# An antibody Fv against a staphylococcal PqqD family protein

The target was a PqqD family protein from Staphylococcus, possibly a single domain of it. Its binding site spanned strands and loops around E16, Y27 and D30, and a helical face bearing acidic D67, E70 and E74 alongside F71, K77 and N78.

Target: MTLKKNLFVKYRTLNESGFLIKNNQAYQIDEVGILIWENIDGINNEEDIINIVSAKFNKEKKDIESDVKEFIKELYKNKLIE

Starting Fv: VH: EVQLVESGGGLVKPGGSLKLSCTASGFDVELYIMSWVRQTPEKRLEWVAFIGGKRGVAYYPDTVKGRFTISRDNAENTLYLQMSSLKSEDTAIYYCARNGFQLPKYWGLGTTLTVSS VL: DIQMTQSPSSLSASLGGRVTITCKASQDIYDKLAWYQHKPGKGPRLLIHYADTLRPGIPSRFSGSGSGRDYSFSISNLEPEDVATYYCLQFSISQSFGAGTKLELK

Co-folded model of the target and the binder:
């Protein structure tokens, strides 16, 4: 299942910290979160994102996959992705 | 496995300084939002510092702004809290935490700071 | 800032019983409320987030509910291991904790 951003969510930086903005709510995200968000494009699925994060940060999949899966679940729960 | 181990607590006189450490394992501290939260003797929990992003931009509540500095050493995978101009109100158990999305999810066991004459 | 009013400050209950703790926010927090358990000598433990969502591995006898500004946390079938201090945390605007509720067994 491919991952798709909510069209009304914007990414902004403030003092070099990344934020997702939806309506009046701001969600601060860390380096892992930024990379995940950048690669949610309607083409990549969850496993593709895990591979991208693993490669970018030079981490074994088993060491980061739970963090990636949890972050994606949180994006769904906050309706930041579809 | 995510683990956080705080150290460096102790007894300090008012006006003194102390540096707390938090050694992390199972993840790289530079990749995640990290925080310090303290528990006062009255059992209240209070946020005291956040550090996030690659460049480590820090945020503080007014109660500690200008006195506390959160930082990290990525090579040692360690988070720090440098505290100065300590007051009796700073007496607390200090917890290191790794934040998940919007809230602290992984916590250390805490280290105790006592500020007294 | 959002203030959280947690009640009661302490309570005592029998083994096997049920307790309920409440938190009221000074404004709508849109279900962005978590419940933590804290025992001396340990770090706080996240039990529930988004008002009613149990974390993996947390027993189902813990539950949360509420919306808007009014939230509740319940423990059923109380066990000796449930003796702890419980905190709510709002994470809608910044973060603020409730004052805590100390639970004891009779």
């Amino acid at each position: 299942m491919t991952l798709k951003k909510n069209l009304f969510v914007k990414y902004r930086t403030l003092n070099e910290s990344g934020f997702l903005i939806k309506n009046n709510q701001a969600y601060q995200i860390d380096e892992v979160g930024i990379l995940i968000w950048e690669n949610i494009d309607g083409i990549n699925n969850e496993e593709d994102i895990i591979n991208i994060v693993s490669a970018k940060f030079n981490k074994e999949k088993k060491d980061i996959e739970s963090d990636v899966k949890e972050f994606i679940k949180e994006l769904y729960k906050n309706k930041l992705i579809e | 496995e995510v683990q956080l181990v705080e150290s460096g607590g102790g007894l300090v006189k008012p006006g003194g300084s102390l540096k707390l450490s938090c050694t992390a394992s199972g993840f790289d501290v530079e990749l995640y939002i990290m925080s310090w939260v303290r528990q006062t003797p009255e059992k209240r929990l209070e946020w005291v510092a956040f550090i996030g992003g690659k460049r480590g931009v820090a945020y503080y509540p007014d109660t500690v702004k200008g006195r506390f500095t959160i930082s990290r050493d990525n090579a040692e995978n360690t988070l720090y809290l440098q505290m100065s101009s300590l007051k009796s109100e700073d007496t607390a158990i200090y917890y290191c935490a790794r934040n998940g999305f919007q809230l602290p999810k992984y916590w250390g066991l805490g280290t105790t700071l006592t500020v007294s004459s | 800032d959002i203030q959280m009013t947690q009640s009661p400050s302490s309570l005592s209950a029998s083994l096997g019983g049920r307790v309920t703790i409440t938190c009221k926010a000074s404004q709508d927090i849109y279900d962005k409320l978590a419940w933590y358990q804290h025992k001396p000598g340990k770090g706080p433990r996240l039990l529930i987030h988004y008002a009613d969502t149990l974390r993996p591995g947390i027993p189902s006898r813990f539950s949360g509910s509420g919306s808007g500004r009014d939230y509740s946390f319940s423990i059923s079938n109380l066990e000796p291991e449930d003796v702890a201090t419980y905190y709510c945390l709002q994470f809608s605007i910044s973060q603020s904790f409730g004052a805590g509720t100390k639970l004891e067994l009779k």

All structures and outcomes here were computed, not measured, and real binding may differ.

Numbering runs sequentially along each chain. Binder residues are labelled heavy or light, and unlabelled residues belong to the target. Each round edited the template, the best design up to then.

## The heavy loops and the light chain's helix contacts

Round 1 combined heavy Y32G/R55H with light Y50T. Heavy Y32 had touched V32 and D67, heavy R55 had paired with E16, and light Y50 had lain against E74 and K77, hydrogen-bonding to E74 and N78. The predicted consequence for complex formation was a large loss. Glycine only grazed D30, histidine hydrogen-bonded to E16, and threonine kept just K77. Removing two aromatic rings probably left the interface underfilled.

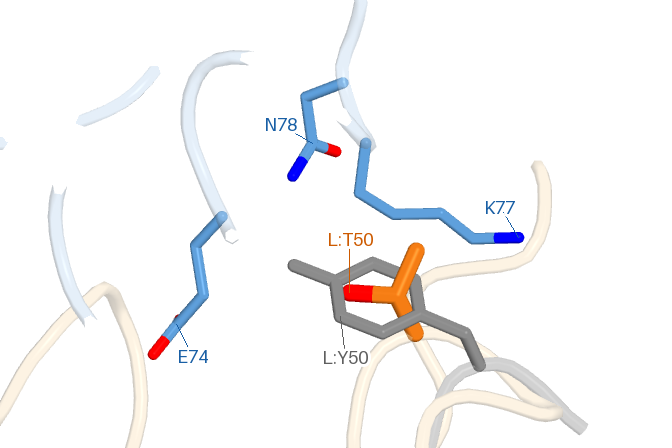
Light Y50T near E74, K77 and N78, with the old side chain gray, the new one orange and target residues blue. Dashes in these pictures mark polar contacts in a single prediction; the text counts only contacts that most of the models share.

Round 2, heavy Y32H/K54R/R55Q, changed the residues facing V32 and D67, E31, and E16, respectively. With these edits, the binder was expected to track the template closely. Histidine made only faint contact, arginine leaned on E31, and glutamine hydrogen-bonded to E16. Neither the tyrosine's hydrogen bond nor the E16 salt bridge seemed essential, perhaps because heavy K105 and Y106 now engaged D67.

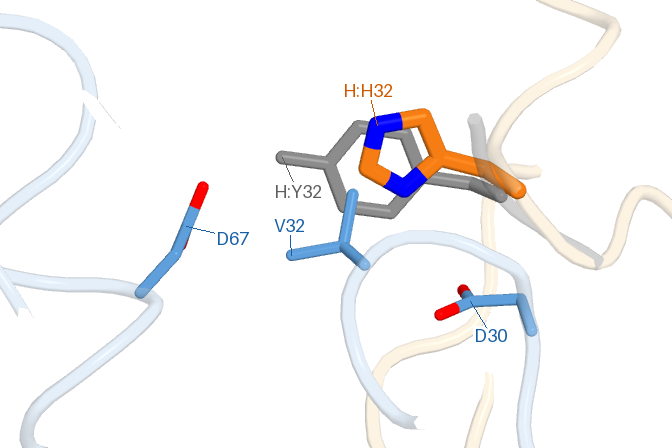
Heavy Y32H beside D30, V32 and D67.

Round 3, heavy D28Y/Y32A, replaced the salt-bridge partner of K59 and the ring against V32 and D67. In this variant, modelled binding was far weaker than in the template. The new tyrosine rested on K59 without complementing its charge, and alanine scarcely reached D30. With glycine also faring poorly and histidine tolerated, heavy position 32 may need a ring's bulk.

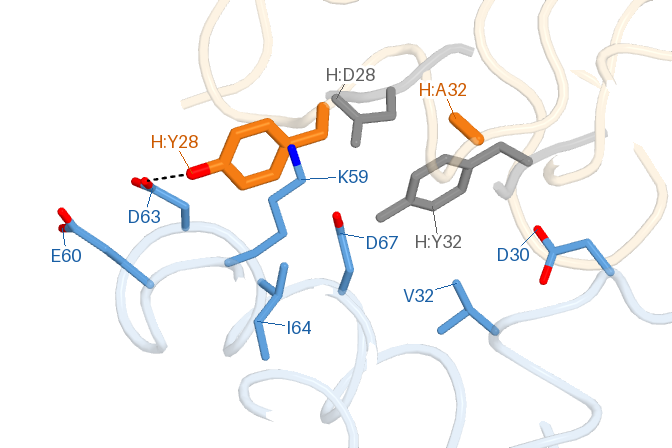
Heavy D28Y/Y32A amid target residues including V32, K59 and D67.

Round 4 joined heavy D28Y/K105R with light Y50R, altering the salt bridges to K59 and E70 and the ring over E74 and K77. The computed verdict was reduced binding. Both bridges disappeared, and light R50 kept only a hydrogen bond to N78. Neither arginine formed a salt bridge, suggesting that positive charge needs the right geometry even on this acidic helix.

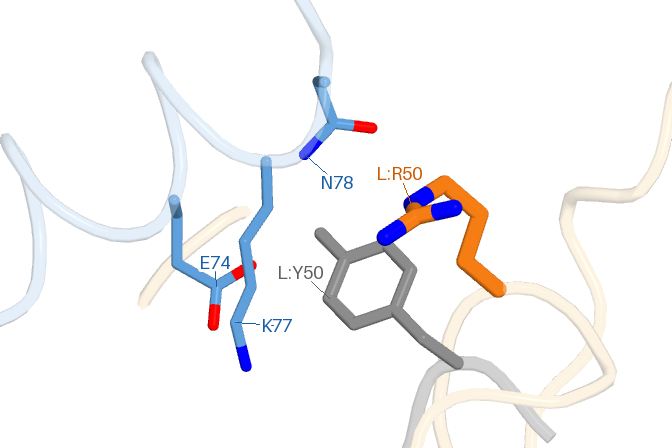
Light Y50R near E74, K77 and N78.

Round 5, light Y30N/Y50H, replaced a tyrosine that brushed Q25 and the one contacting E74, K77 and N78. The variant was predicted to enhance affinity and became the template. Asparagine made no lasting contact, while histidine preserved the packing and the N78 hydrogen bond. Elsewhere, the heavy I33 backbone bonded to D30 and heavy K105 paired with D67. The smaller ring may have let the Fv settle better, though neither edit was tested alone.

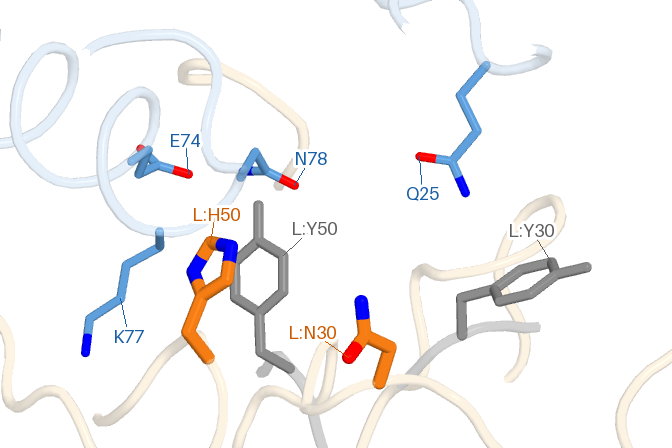
Light Y30N/Y50H with Q25, E74, K77 and N78.

## The strands and neighbouring loops

Round 6 made heavy F50E/K54M and light K32S. The old residues had grazed Q28, leaned on E31, and hydrogen-bonded to Y27 and N78, respectively. With the template as baseline, predicted affinity fell sharply. The heavy replacements kept similar contacts, but serine bonded only to Q25. It was probably too short to link strand and helix, and the added negative charge may also have hurt.

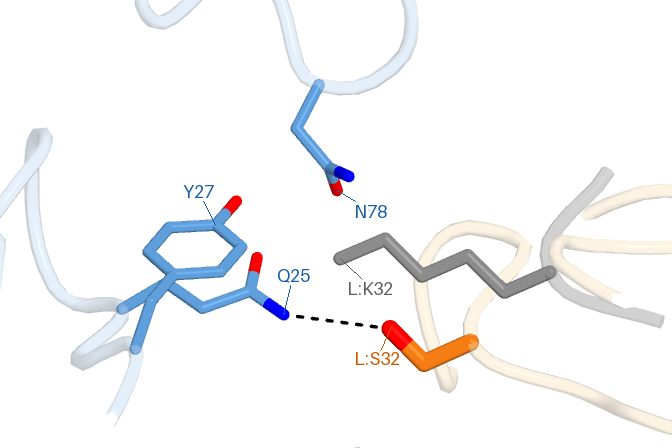
Light K32S near Q25, Y27 and N78.

Round 7 combined heavy G26Y/R55D with light P56R. Heavy R55 had rested on E16, while heavy G26 had skimmed K59, and light P56 had skimmed S66 and E70. The modelled consequence was a large loss of binding. Tyrosine and arginine found little to hold, and aspartate sat close to E16. Repulsion was a plausible cause, since neutral glutamine had been tolerated there.

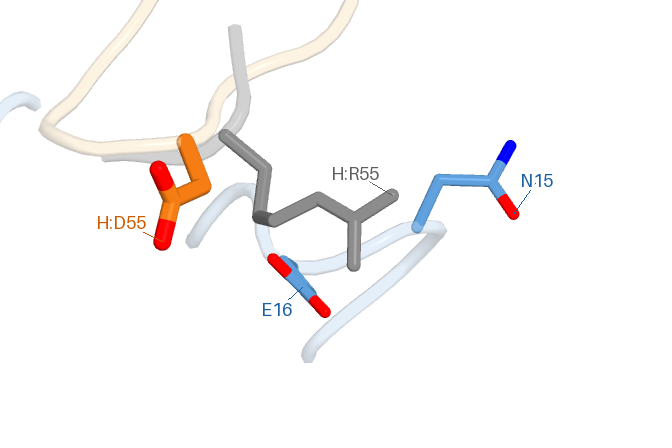
Heavy R55D beside N15 and E16.

Round 8 made heavy V57T and light K32Q/F91Y. The valine had brushed N15, S17 and Q28, the lysine had bonded to Y27 and N78, and the phenylalanine had lacked a stable contact. With these edits, the binder was expected to outbind the template, which it replaced. Threonine hydrogen-bonded to the N15 backbone, glutamine to Q25 and N78, and tyrosine to E74. Hydroxyls added with little change in shape likely suited this polar surface.

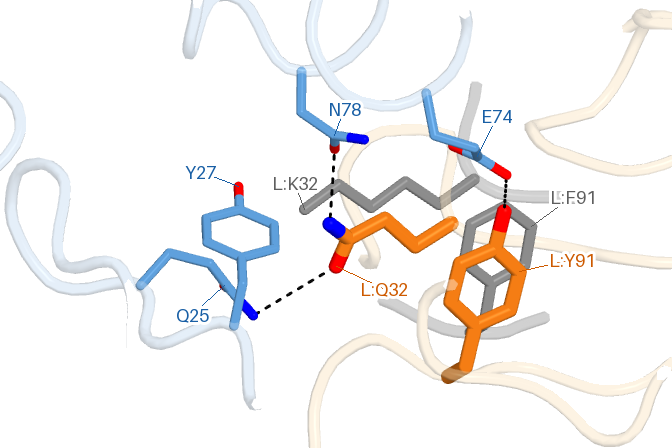
Light K32Q/F91Y with Q25, Y27, E74 and N78.

Round 9 tried heavy T57Q/Q102N with light P56R. Heavy T57 had bonded to the N15 backbone, heavy Q102 had touched Y27 and bonded to the Q28 backbone, and light P56 had rested on E70. In this variant, computed binding was much weaker. The N15 hydrogen bond and the packing on Y27 and E70 all went. Asparagine's backbone bonds to A26 and Q28 apparently could not compensate.

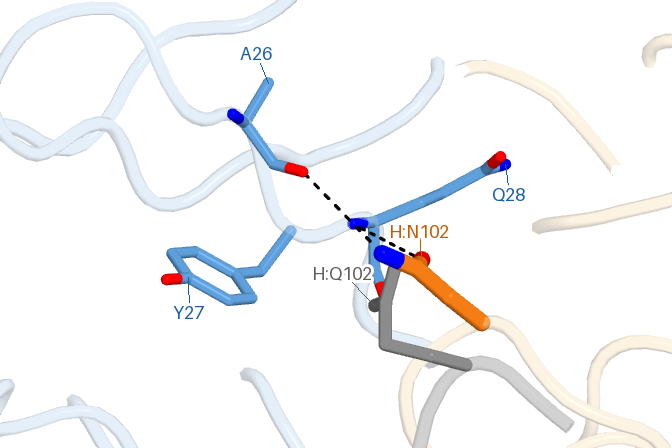
Heavy Q102N beside A26, Y27 and Q28.

Round 10 combined heavy G52V/L103E with light I93Y. The glycine had just reached S17, and the other two had made no persistent contact. The predicted verdict was improved binding, and this became the template. Valine packed against Q28 and D30, while heavy L31, T57 and Y59 gained hydrogen bonds. Light Y93 stayed unengaged and heavy E103 lay near the like charge of E74, so filling space with valine was the likeliest explanation.

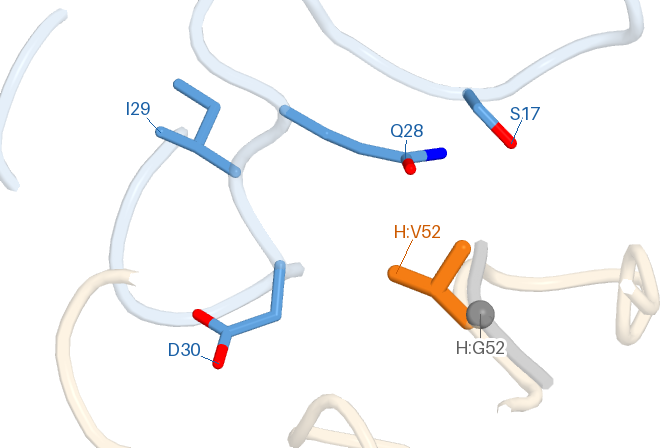
Heavy G52V with S17, Q28, I29 and D30.

## Around D30 and the E74 helix

Round 11 paired heavy I33Y with light Y91H. Isoleucine had bonded to D30 through its backbone, and tyrosine to E74. The variant was predicted to lower affinity. Heavy Y33 kept the backbone bond and added packing, but light H91 left E74. Heavy K105 and Y106 also released D67, which may have mattered more.

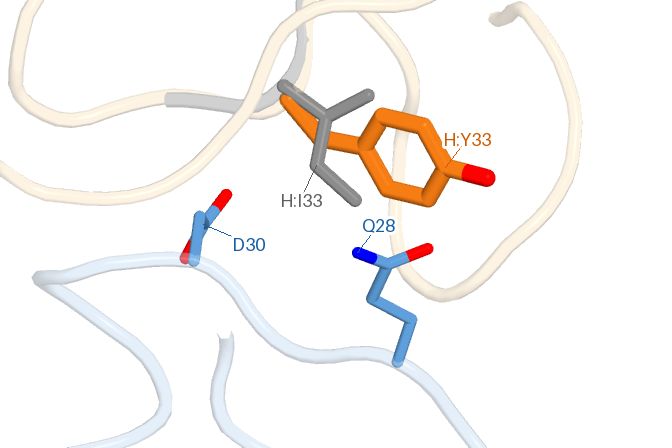
Heavy I33Y near Q28 and D30.

Round 12 made heavy F27W and light T53I/Y91M. Phenylalanine had grazed K59, threonine had touched K73 and bonded to K77, and tyrosine had bonded to E74. Modelled affinity stayed near the template's baseline, and the edits were not kept. Tryptophan remained peripheral, isoleucine lay against both lysines, and methionine had no firm contact. The light Y91 hydrogen bond therefore looked dispensable, at least in this combination.

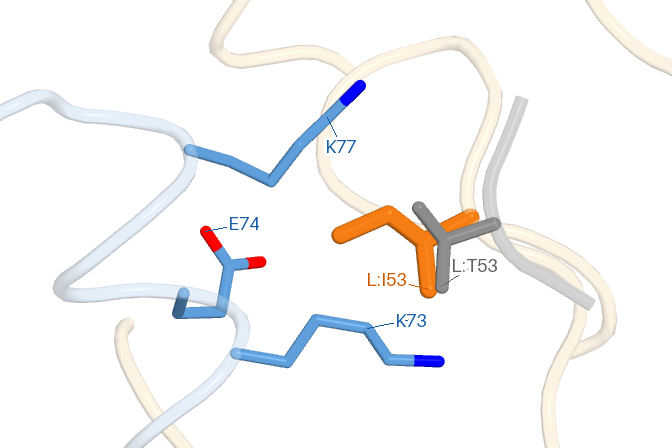
Light T53I beside K73, E74 and K77.

Round 13, light Q32K/H50Y, restored two starting residues. Glutamine now only brushed Q25, Y27 and N78, while histidine bonded to E74 and packed against E74, K77 and N78. The expected consequence was a loss of binding. Lysine engaged Q25 and Y27, but tyrosine lost E74, and heavy I33 and V52 lost D30. The longer side chains may have shifted the whole Fv.

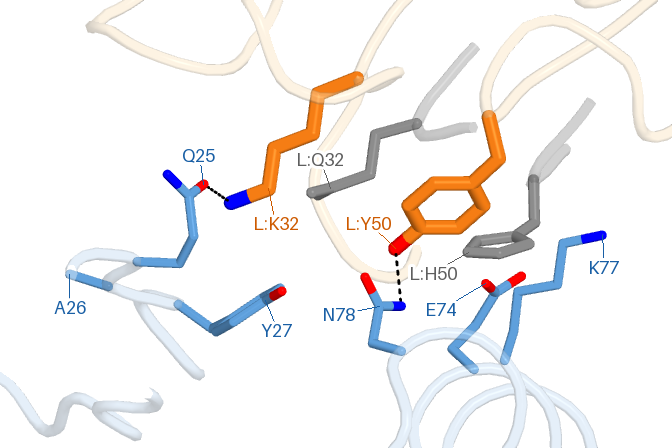
Light Q32K/H50Y among Q25, Y27, E74, K77 and N78.

Round 14 combined heavy D28Y/R98N with light T53A. The old residues had skimmed K59, formed a salt bridge with D67, and contacted K73 and K77, respectively. With these edits, the binder was predicted to fall far below the template. Its placement was too uncertain to assign contacts. Losing the charge opposite D67 was one possible cause, though heavy D28Y had also accompanied two earlier losses.

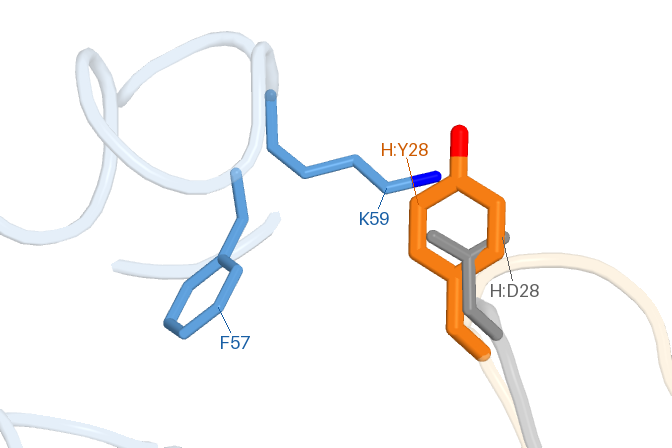
Heavy D28Y near F57 and K59, with the variant superimposed on the earlier design's pose.

## The heavy-chain centre

Round 15, heavy V52T/R55K/F101L, changed the valine on Q28 and D30, the arginine paired with E16, and the ring against Y27, F71 and E74. In this variant, modelled binding was far weaker. Lysine preserved the salt bridge, but threonine barely made contact and leucine lost Y27, despite gaining a backbone bond to E74. Poorer nonpolar packing was the probable cost.

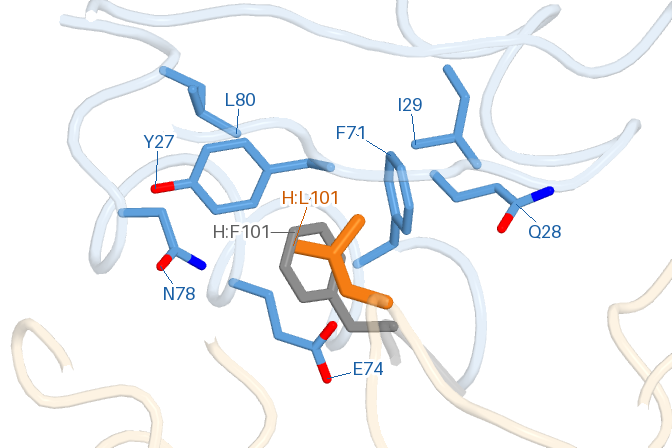
Heavy F101L among target residues including Y27, F71 and E74.

Round 16 paired heavy V52H with light H50E, replacing the residues against Q28 and D30 and against E74, K77 and N78. The computed verdict was reduced binding. Histidine reached S17, F19, Q28 and I29, but the backbone bonds from heavy L31 to V32 and heavy I33 to D30 vanished. Glutamate paired with K77 while approaching E74. Crowding and repulsion may have outweighed the new contacts.

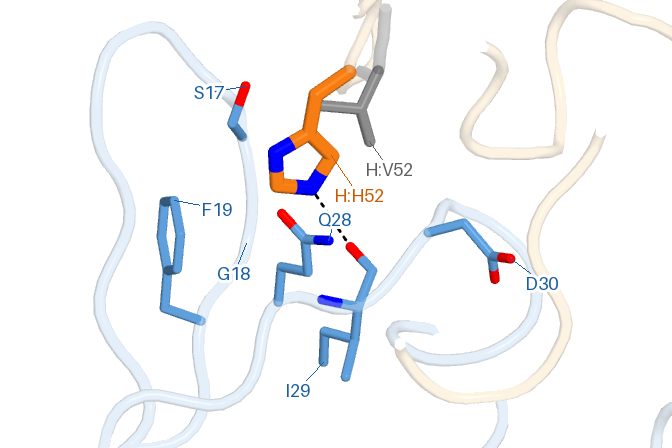
Heavy V52H with S17, F19, Q28, I29 and D30.

Round 17 made heavy D28E/I33P/Y106R. Aspartate had grazed K59, the isoleucine backbone had bonded to D30, and tyrosine had packed against and bonded to D67. The variant was predicted to lower affinity greatly. Salt bridges formed with K59 and D67, but proline, lacking an amide hydrogen, only packed on D30. Heavy L31 lost both backbone bonds, suggesting a distorted loop.

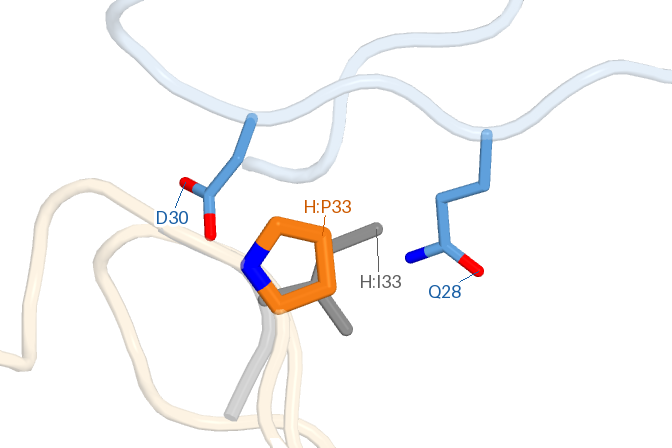
Heavy I33P near Q28 and D30.

## What the target wants

The best design came from round 10 and carried heavy G52V/V57T/L103E and light Y30N/K32Q/Y50H/F91Y/I93Y. It was predicted to bind far better than the start, with a confidently modelled interface.

Final Fv: VH: EVQLVESGGGLVKPGGSLKLSCTASGFDVELYIMSWVRQTPEKRLEWVAFIVGKRGTAYYPDTVKGRFTISRDNAENTLYLQMSSLKSEDTAIYYCARNGFQEPKYWGLGTTLTVSS VL: DIQMTQSPSSLSASLGGRVTITCKASQDINDQLAWYQHKPGKGPRLLIHHADTLRPGIPSRFSGSGSGRDYSFSISNLEPEDVATYYCLQYSYSQSFGAGTKLELK

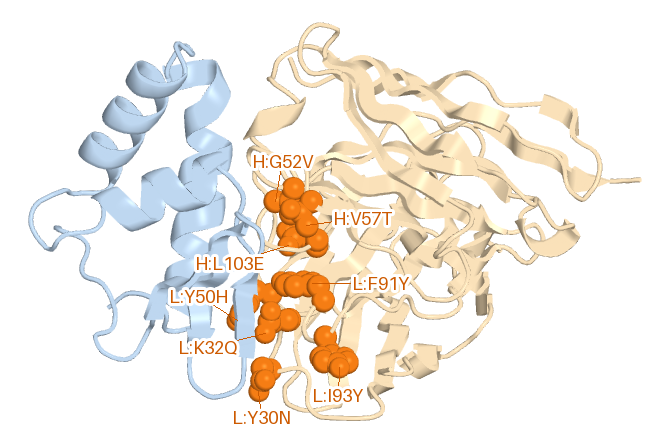
The final complex, with the target pale blue, the binder pale orange and side chains changed from the start as orange spheres.

Because edits always came in groups, preferences at single positions remain inferences. The predictions favor an intact backbone at heavy 31 to 33 against D30, E31 and V32, with a ring at heavy 32. They also favor compact, nonpolar valine at heavy 52, a small hydroxyl side chain at heavy 57, and phenylalanine at heavy 101 between Y27, F71 and E74.

On the helix, they favor heavy R98, K105 and Y106 around D67 and E70, and histidine at light 50 against E74, K77 and N78, with glutamine nearby at light 32. Light 53 and 91 appeared more forgiving.

The predictions argue against tiny residues at heavy 32, proline at heavy 33, tyrosine at heavy 28, arginine at light 56, and acids at heavy 55 or light 50. New salt bridges did not rescue designs that lost the backbone bonds around D30.